# Designing a minibinder against a PaaI family thioesterase

The target is a PaaI family thioesterase from Lolliginicoccus.

Target sequence: MPPIDTDQPRTRSIINAFIQQSIPAVPRLGIEVVELREGRAVSALPLEGNANHFGAMYAGSLFCAGELLAGVLVAPSFDFAAYYPTVKHLAIDYLRPARTDVLATAELDTTTLERMRADVTAQGRASWQLDVEITDTSGEIVATMSGECQVRSWT

Starting binder: MTEEEIDRLIRIVLFLIAFAEDFPSPSEEQRKKLIKQVYDFFKKEGGEKAGEKAKKLLEEKFKKADKR

Here is the predicted structure of the unmutated complex.
Amino acid sequence: MPPIDTDQPRTRSIINAFIQQSIPAVPRLGIEVVELREGRAVSALPLEGNANHFGAMYAGSLFCAGELLAGVLVAPSFDFAAYYPTVKHLAIDYLRPARTDVLATAELDTTTLERMRADVTAQGRASWQLDVEITDTSGEIVATMSGECQVRSWT
Amino acid sequence: MTEEEIDRLIRIVLFLIAFAEDFPSPSEEQRKKLIKQVYDFFKKEGGEKAGEKAKKLLEEKFKKADKR
């Protein structure tokens, strides 16, 4: 399939509208996808509405911002007519308090995407590792996530 | 947007819906509602042709899911 620039504001707005419609918790937490292209996805989570009594980000909100990227990251690279995503395992490490808005960032390199495409063609599924960095506005890493994910054939 | 870009966007959106909805488990009533939402949205973005394409893709996958 030909590539589309999912970073264009109109395209991003459409993608966010459907995520928010499909997962009502996403808009309640204020999570938005702010960057999406082949091999890279970024979600944003605001501190407002997600802070605990001490002004630090709620740990569950951090997990939600990162977990969303398990499907979002691979969506530009795989066709719904043939495949769908799943998450088998996902873990988060909380490294320091988040006291600002945060970004969750995930990437897959071209080599991994090529291997995944070969795997879905050969075996009807591809396993892949999700790695997420969650950073505050100073650029400090406040949490990291790791997960086991798959793209699977409908048949 | 070009027709090709709209087609690509339809497929990305449906992939994300499958991730979010634990596809293919929705009830018949939920499926009908989702199909209408997808149709209306893409008709607005790319005209009747885009709406019908998105609807057909989603209906086809629900039918496949029912036969498993």

All structures and binding outcomes here are computed predictions, with no affinity measurements behind them.

## Trial 1

K61R, in the binder's third helix, has a neutral predicted effect and is not kept. Arginine preserves the positive charge and still lies against target F80 and W154, but gives up lysine's contact with target A81, including a hydrogen bond to its backbone. That bond appears dispensable.

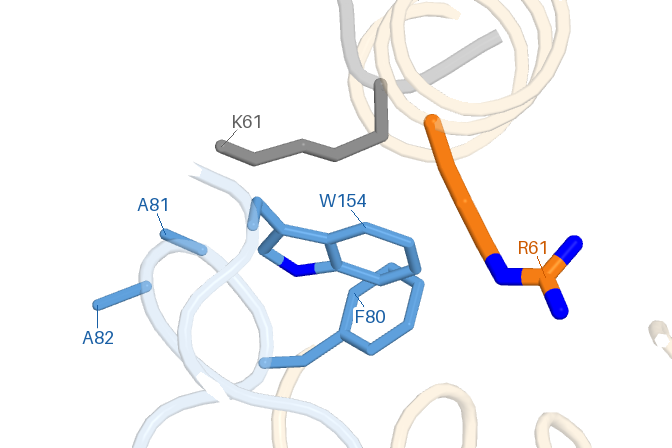
K61R near target F80, A81 and W154, with the old side chain gray, the new one orange and target residues blue. These views use one predicted model apiece and draw its polar contacts as dashes; only those that persist from model to model count as bonds in the text.

## Trial 2

For G46F, in the second helix, the predicted effect is positive, and the change enters the parent sequence. Glycine makes no steady contact, whereas phenylalanine reaches target I14. Covering this greasy helical side chain plausibly outweighs contacts lost elsewhere.

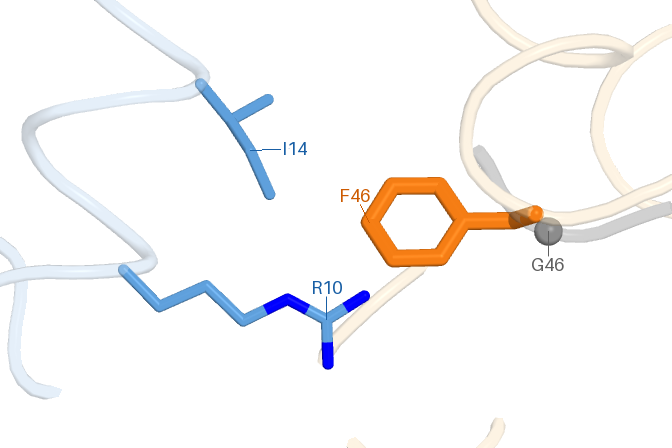
G46F with target R10 and I14, the old binder overlaid on the new pose.

## Trial 3

V13L, in the first helix, has a strongly positive predicted effect and is adopted. Both side chains touch target I15 and F18. With the partners unchanged, the likely explanation is that the longer leucine fills the nonpolar space between them better.

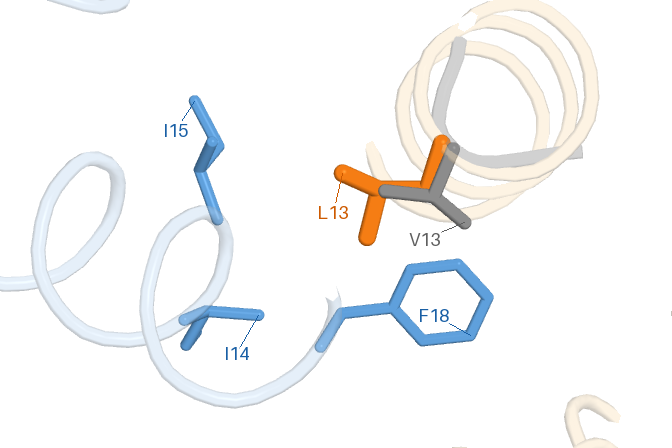
V13L beside target I14, I15 and F18.

## Trial 4

The loop change P24L comes out positive in the prediction and is carried forward. Proline has no steady partner, and leucine only grazes target Y84. So faint a contact hardly explains the gain.

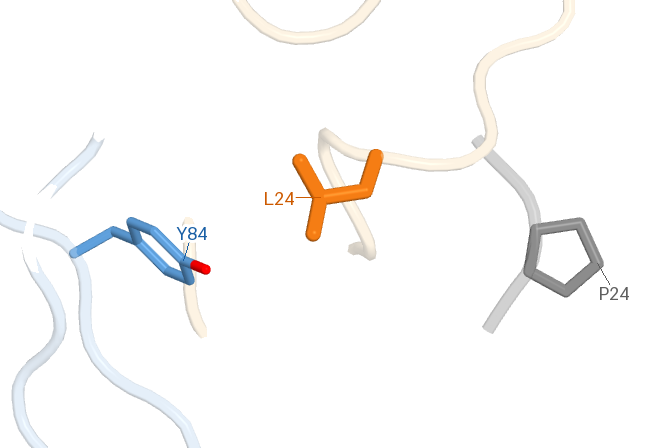
P24L near target Y84, the old binder overlaid on the new pose.

## Trial 5

With A20S, in the first helix, the predicted effect is neutral, so the parent sequence stands. Alanine has no steady contact and serine merely brushes target P85 and T86. Binder R68 gains a hydrogen bond to target Y84, without evident benefit.

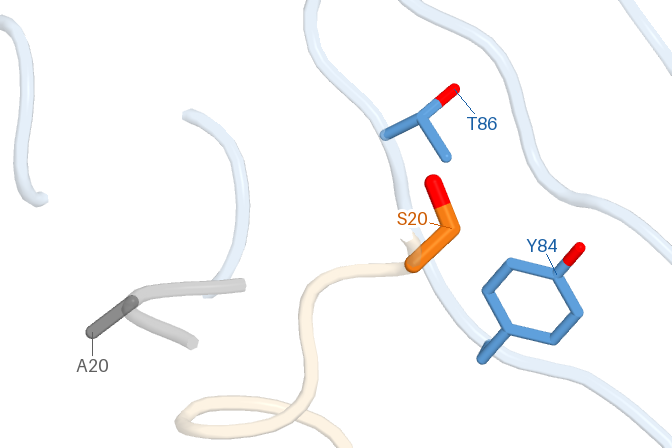
A20S near target Y84 and T86, the old binder overlaid on the new pose.

## Trial 6

L9I has a negative predicted effect and is dropped. From the first helix, leucine touches target I4 and I15, while isoleucine keeps only I4. The cost may come from fitting a side chain that branches next to the backbone into this spot, rather than from the lost contact alone.

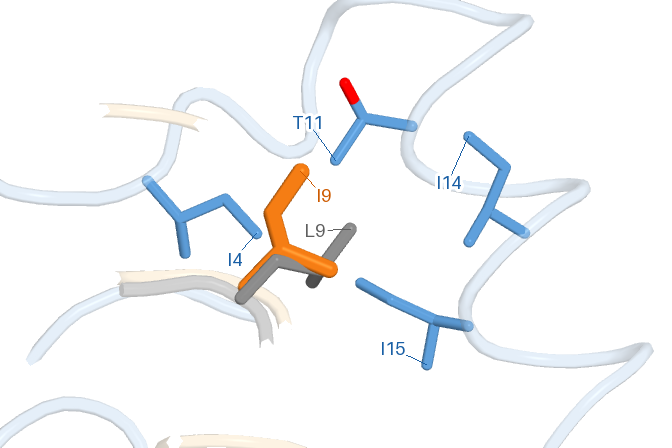
L9I among target I4, T11, I14 and I15.

## Trial 7

For F41L, in the second helix, the predicted effect is strongly negative, and phenylalanine stays. Its ring spans target I14, A17, F18 and Q21, whereas leucine reaches only F18. This face of the target helix seems to need a broad, flat partner.

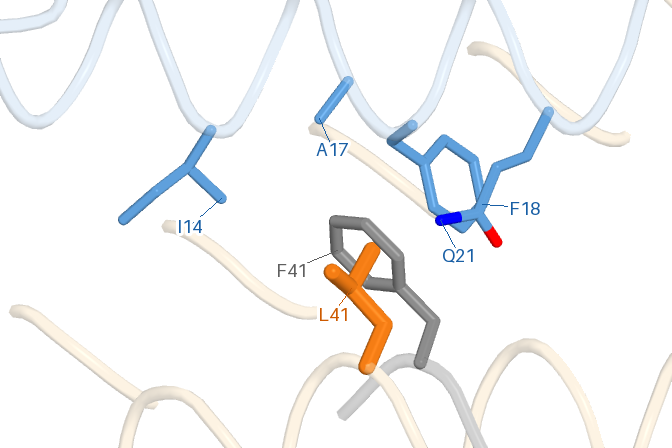
F41L against target I14, A17, F18 and Q21.

## Trial 8

L13R gives a large negative predicted effect and is discarded. Arginine still touches target F18 and adds a hydrogen bond to target S22, but leaves target I15. The bond probably cannot repay placing a charge in a nonpolar site.

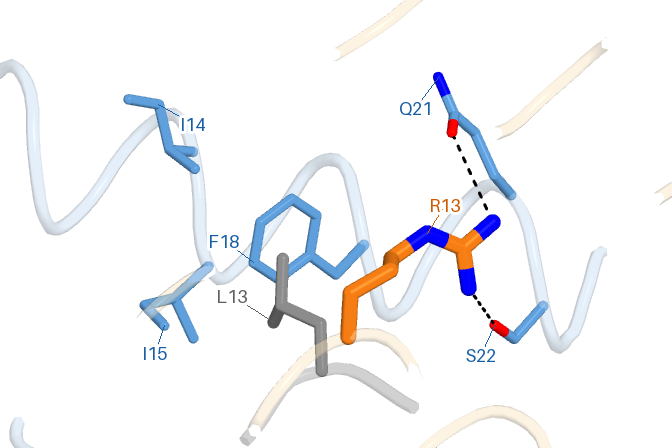
L13R with target I14, I15, F18, Q21 and S22.

## Trial 9

F15K/L16M, both in the first helix, is strongly negative in the prediction and is not kept. In the parent sequence, F15 nestles among target V74, A75, F78, F80, Y83, Y84, P85 and V151, while L16 meets target I19, V72 and A75. The variant cannot be placed reliably on the target, so its contacts are unknown. Lysine in a hydrophobic pocket is the likelier cause, though neither change is isolated.

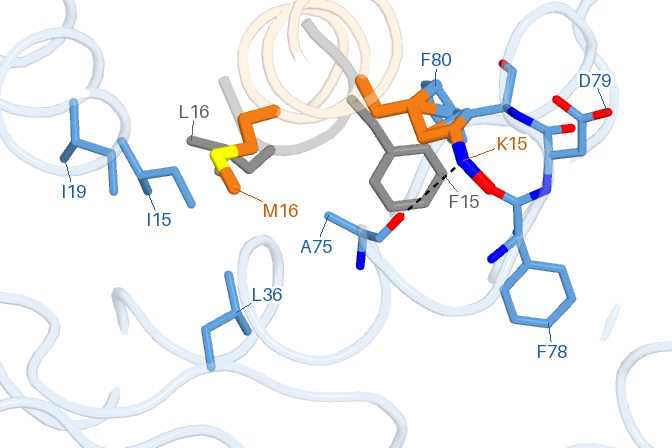
F15K/L16M with target I15, I19, L36, A75, F78, D79 and F80.

## Trial 10

The predicted effect of L16I/A65I is positive, and both join the parent sequence. I16 retains leucine's partners, target I19, V72 and A75. In the third helix, I65 reaches target W154, where alanine has no steady contact. A better fit at 16 or extra cover for the tryptophan could each contribute.

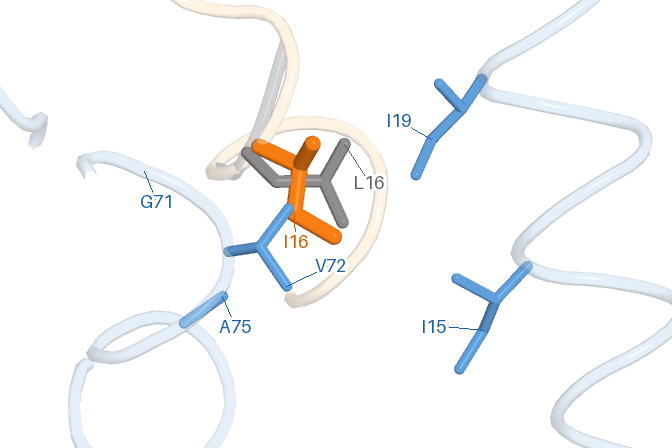
L16I among target I15, I19, G71, V72 and A75.

## Trial 11

F41M/L57V has a strongly negative predicted effect, leaving the parent sequence in place. Methionine holds target F18 and Q21 but loses I14 and A17. In the third helix, the shorter V57 keeps target F80 but loses A81. Either could hurt, although the result echoes F41L and again suggests that the ring matters.

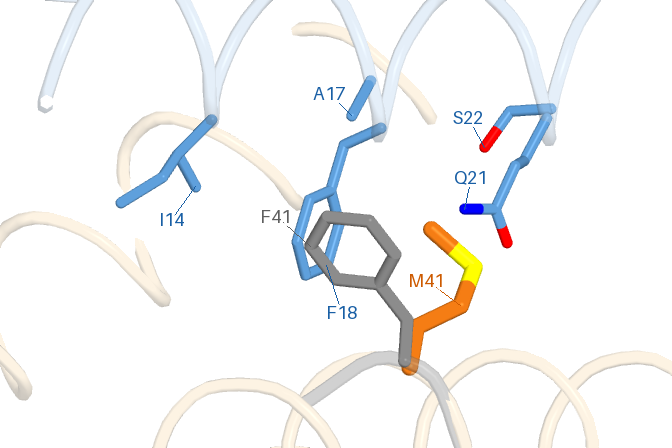
F41M with target I14, A17, F18, Q21 and S22.

## Trial 12

A20S, made on the current parent sequence, is again neutral in the prediction and is left out. Neither alanine nor serine touches the target steadily, so the hydroxyl has no evident partner there.

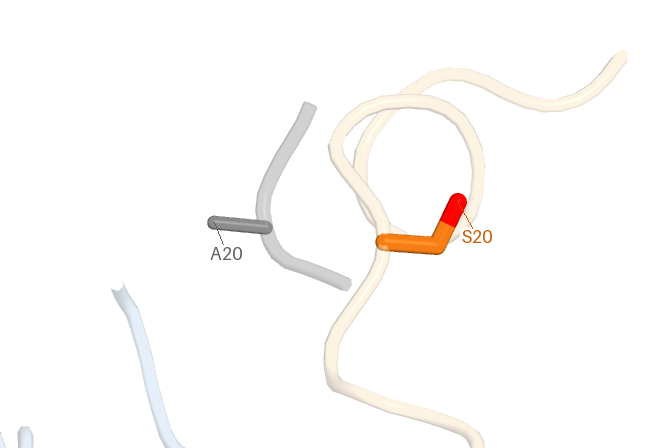
A20S, the old binder overlaid on the new pose, with no target residue close enough to draw.

## Trial 13

For F19Q/Q37T the predicted effect is neutral, and neither is retained. In the first helix, F19 only skims target E67, and glutamine skims E67 and P85. In the second, threonine preserves Q37's backbone hydrogen bond to target Q21 and also rests against that residue. Neither original side chain looks essential.

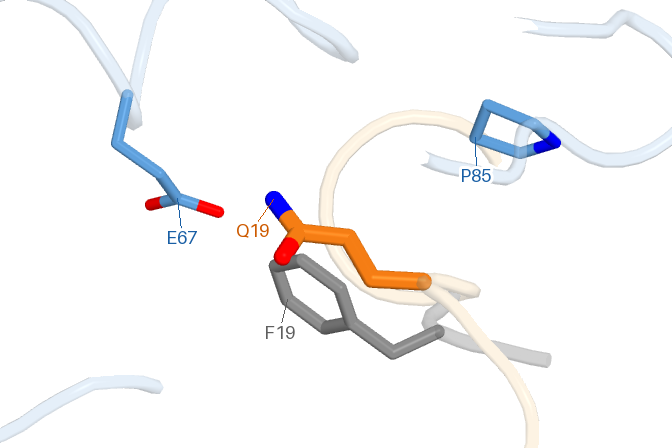
F19Q near target E67 and P85.

## Trial 14

I16V/Q37Y yields a negative predicted effect and is set aside. The smaller valine keeps target I19 and V72 but loses A75. Y37 lies against target F18 and Q21, trading the backbone hydrogen bond to Q21 for bonds to target S22 and the F18 backbone. A gap at 16 may outweigh these additions, but the tyrosine could also be responsible.

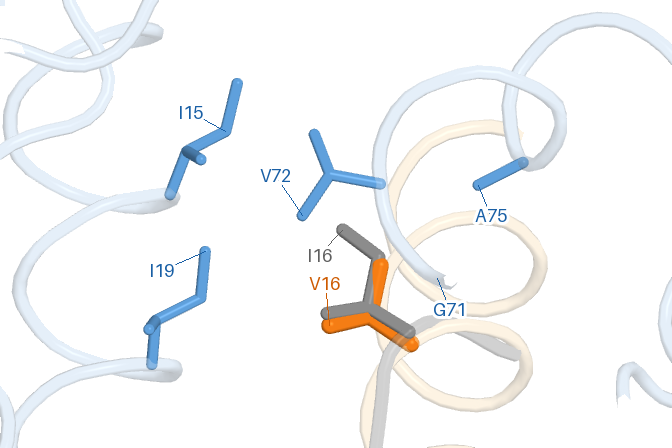
I16V among target I15, I19, G71, V72 and A75.

## Trial 15

E5D/L13V/L14M, all in the first helix, has a large negative predicted effect and is not adopted. Partners stay the same: position 5 grazes target I4, 13 touches target I15 and F18, and 14 touches target F80. Undoing the favorable V13L probably accounts for much of the loss, though the other changes may contribute.

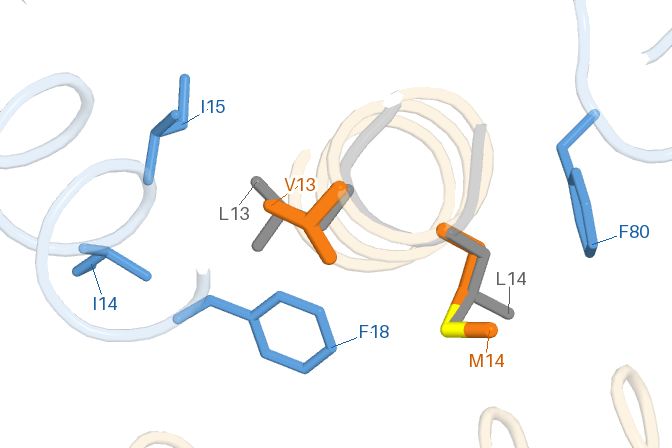
L13V/L14M with target I14, I15, F18 and F80.

## Trial 16

With F19G/P26L/K61V, the predicted effect is positive, and all three are carried forward. G19 swaps a faint contact with target E67 for one with P85, and loop position 26 has no steady partner before or after. V61 keeps target F80, A81 and W154 without lysine's hydrogen bond. Binder A18 and L24 now also reach target W154, and binder A20 meets target I23. Closer nonpolar packing may explain the gain, but no single change can be credited.

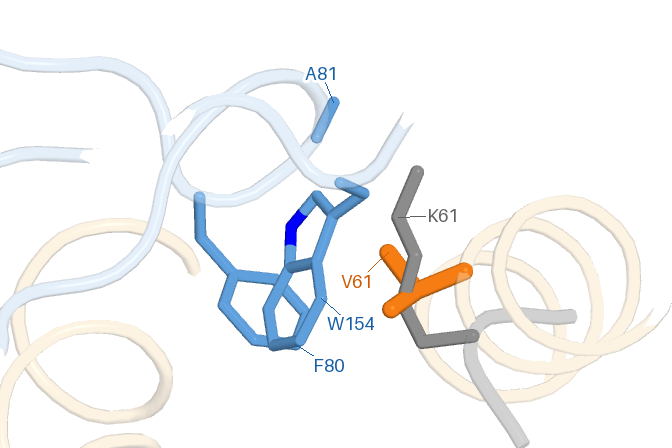
K61V against target F80, A81 and W154.

## Trial 17

M1S/L9D is neutral in the prediction, so the parent sequence stays. At the binder's N terminus, serine loses methionine's contact with target I4. D9 loses target I15 and only grazes I4, while binder R8 shifts a hydrogen bond from the backbone of target P76 to that of P3. This tolerance suggests that losing I15 does not by itself explain the L9I result.

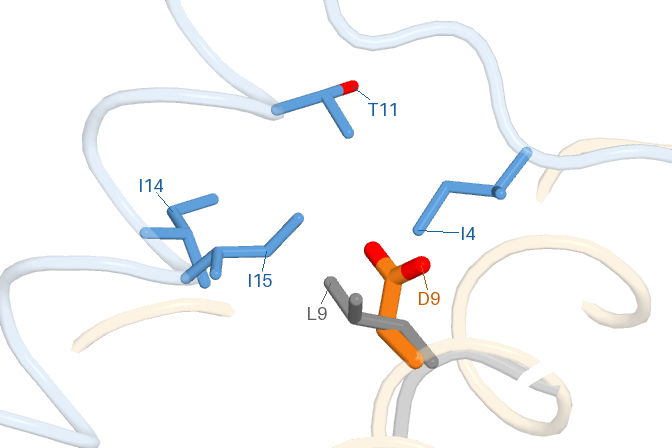
L9D with target I4, T11, I14 and I15.

## Trial 18

The predicted effect of F15R is negative, and it is dropped. Arginine still lies along target A75, F78, F80, Y84 and P85, but loses V74, Y83 and V151. Its long chain seems to replace the ring only partly, while bringing charge into a hydrophobic pocket.

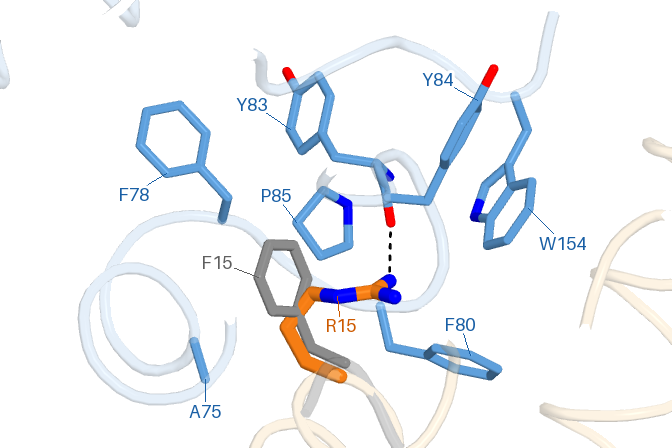
F15R among target A75, F78, F80, Y83, Y84, P85 and W154.

## Trial 19

L13K has a negative predicted effect and is not kept. Lysine retains target I15 and F18 and adds I14, so lost partners are not the explanation. As with arginine, a charged group probably suits this greasy surface poorly.

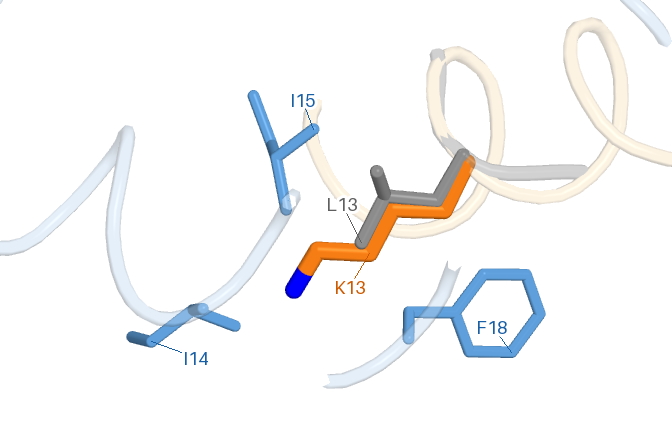
L13K beside target I14, I15 and F18.

## The final design and what the target favors

The best design is the one from trial 16, carrying V13L, L16I, F19G, P24L, P26L, G46F, K61V and A65I. Its modelled interface is confident, and it is predicted to bind far better than the starting design.

Final binder: MTEEEIDRLIRILLFIIAGAEDFLSLSEEQRKKLIKQVYDFFKKEFGEKAGEKAKKLLEEVFKKIDKR

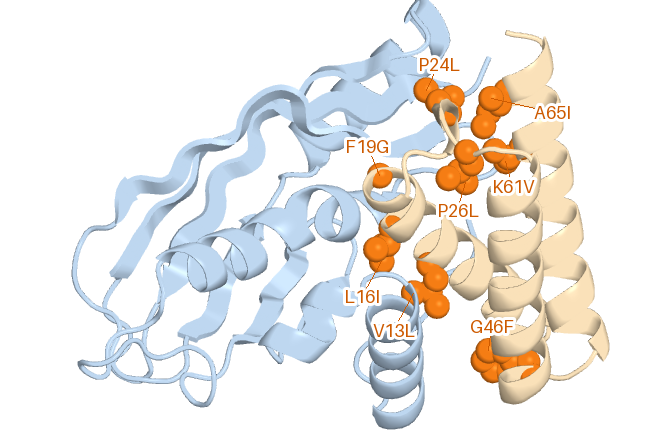
The final complex, with the target pale blue, the binder pale orange and side chains that differ from the start as orange spheres.

The predictions favor a largely hydrophobic interface anchored by binder phenylalanines: F15 in the pocket lined by target V74, A75, F78, F80, Y83, Y84, P85 and V151, and F41 across target I14, A17, F18 and Q21. They favor leucine at binder position 13, against target I15 and F18, and phenylalanine at 46 to cover target I14. Isoleucine at 16 suits target I19, V72 and A75, and nonpolar residues at 61 and 65 suit the patch around target W154, though these come from combined changes.

The predictions argue against positive charge at binder positions 13 and 15, valine at 13, replacing the ring at 41, and isoleucine at 9. Shortening 16 may also cost. Binder positions 1, 19 and 20 look more forgiving. Added hydrogen bonds bring no evident gain in these trials, so the predictions favor filling the target's nonpolar surfaces with side chains of matching size and shape.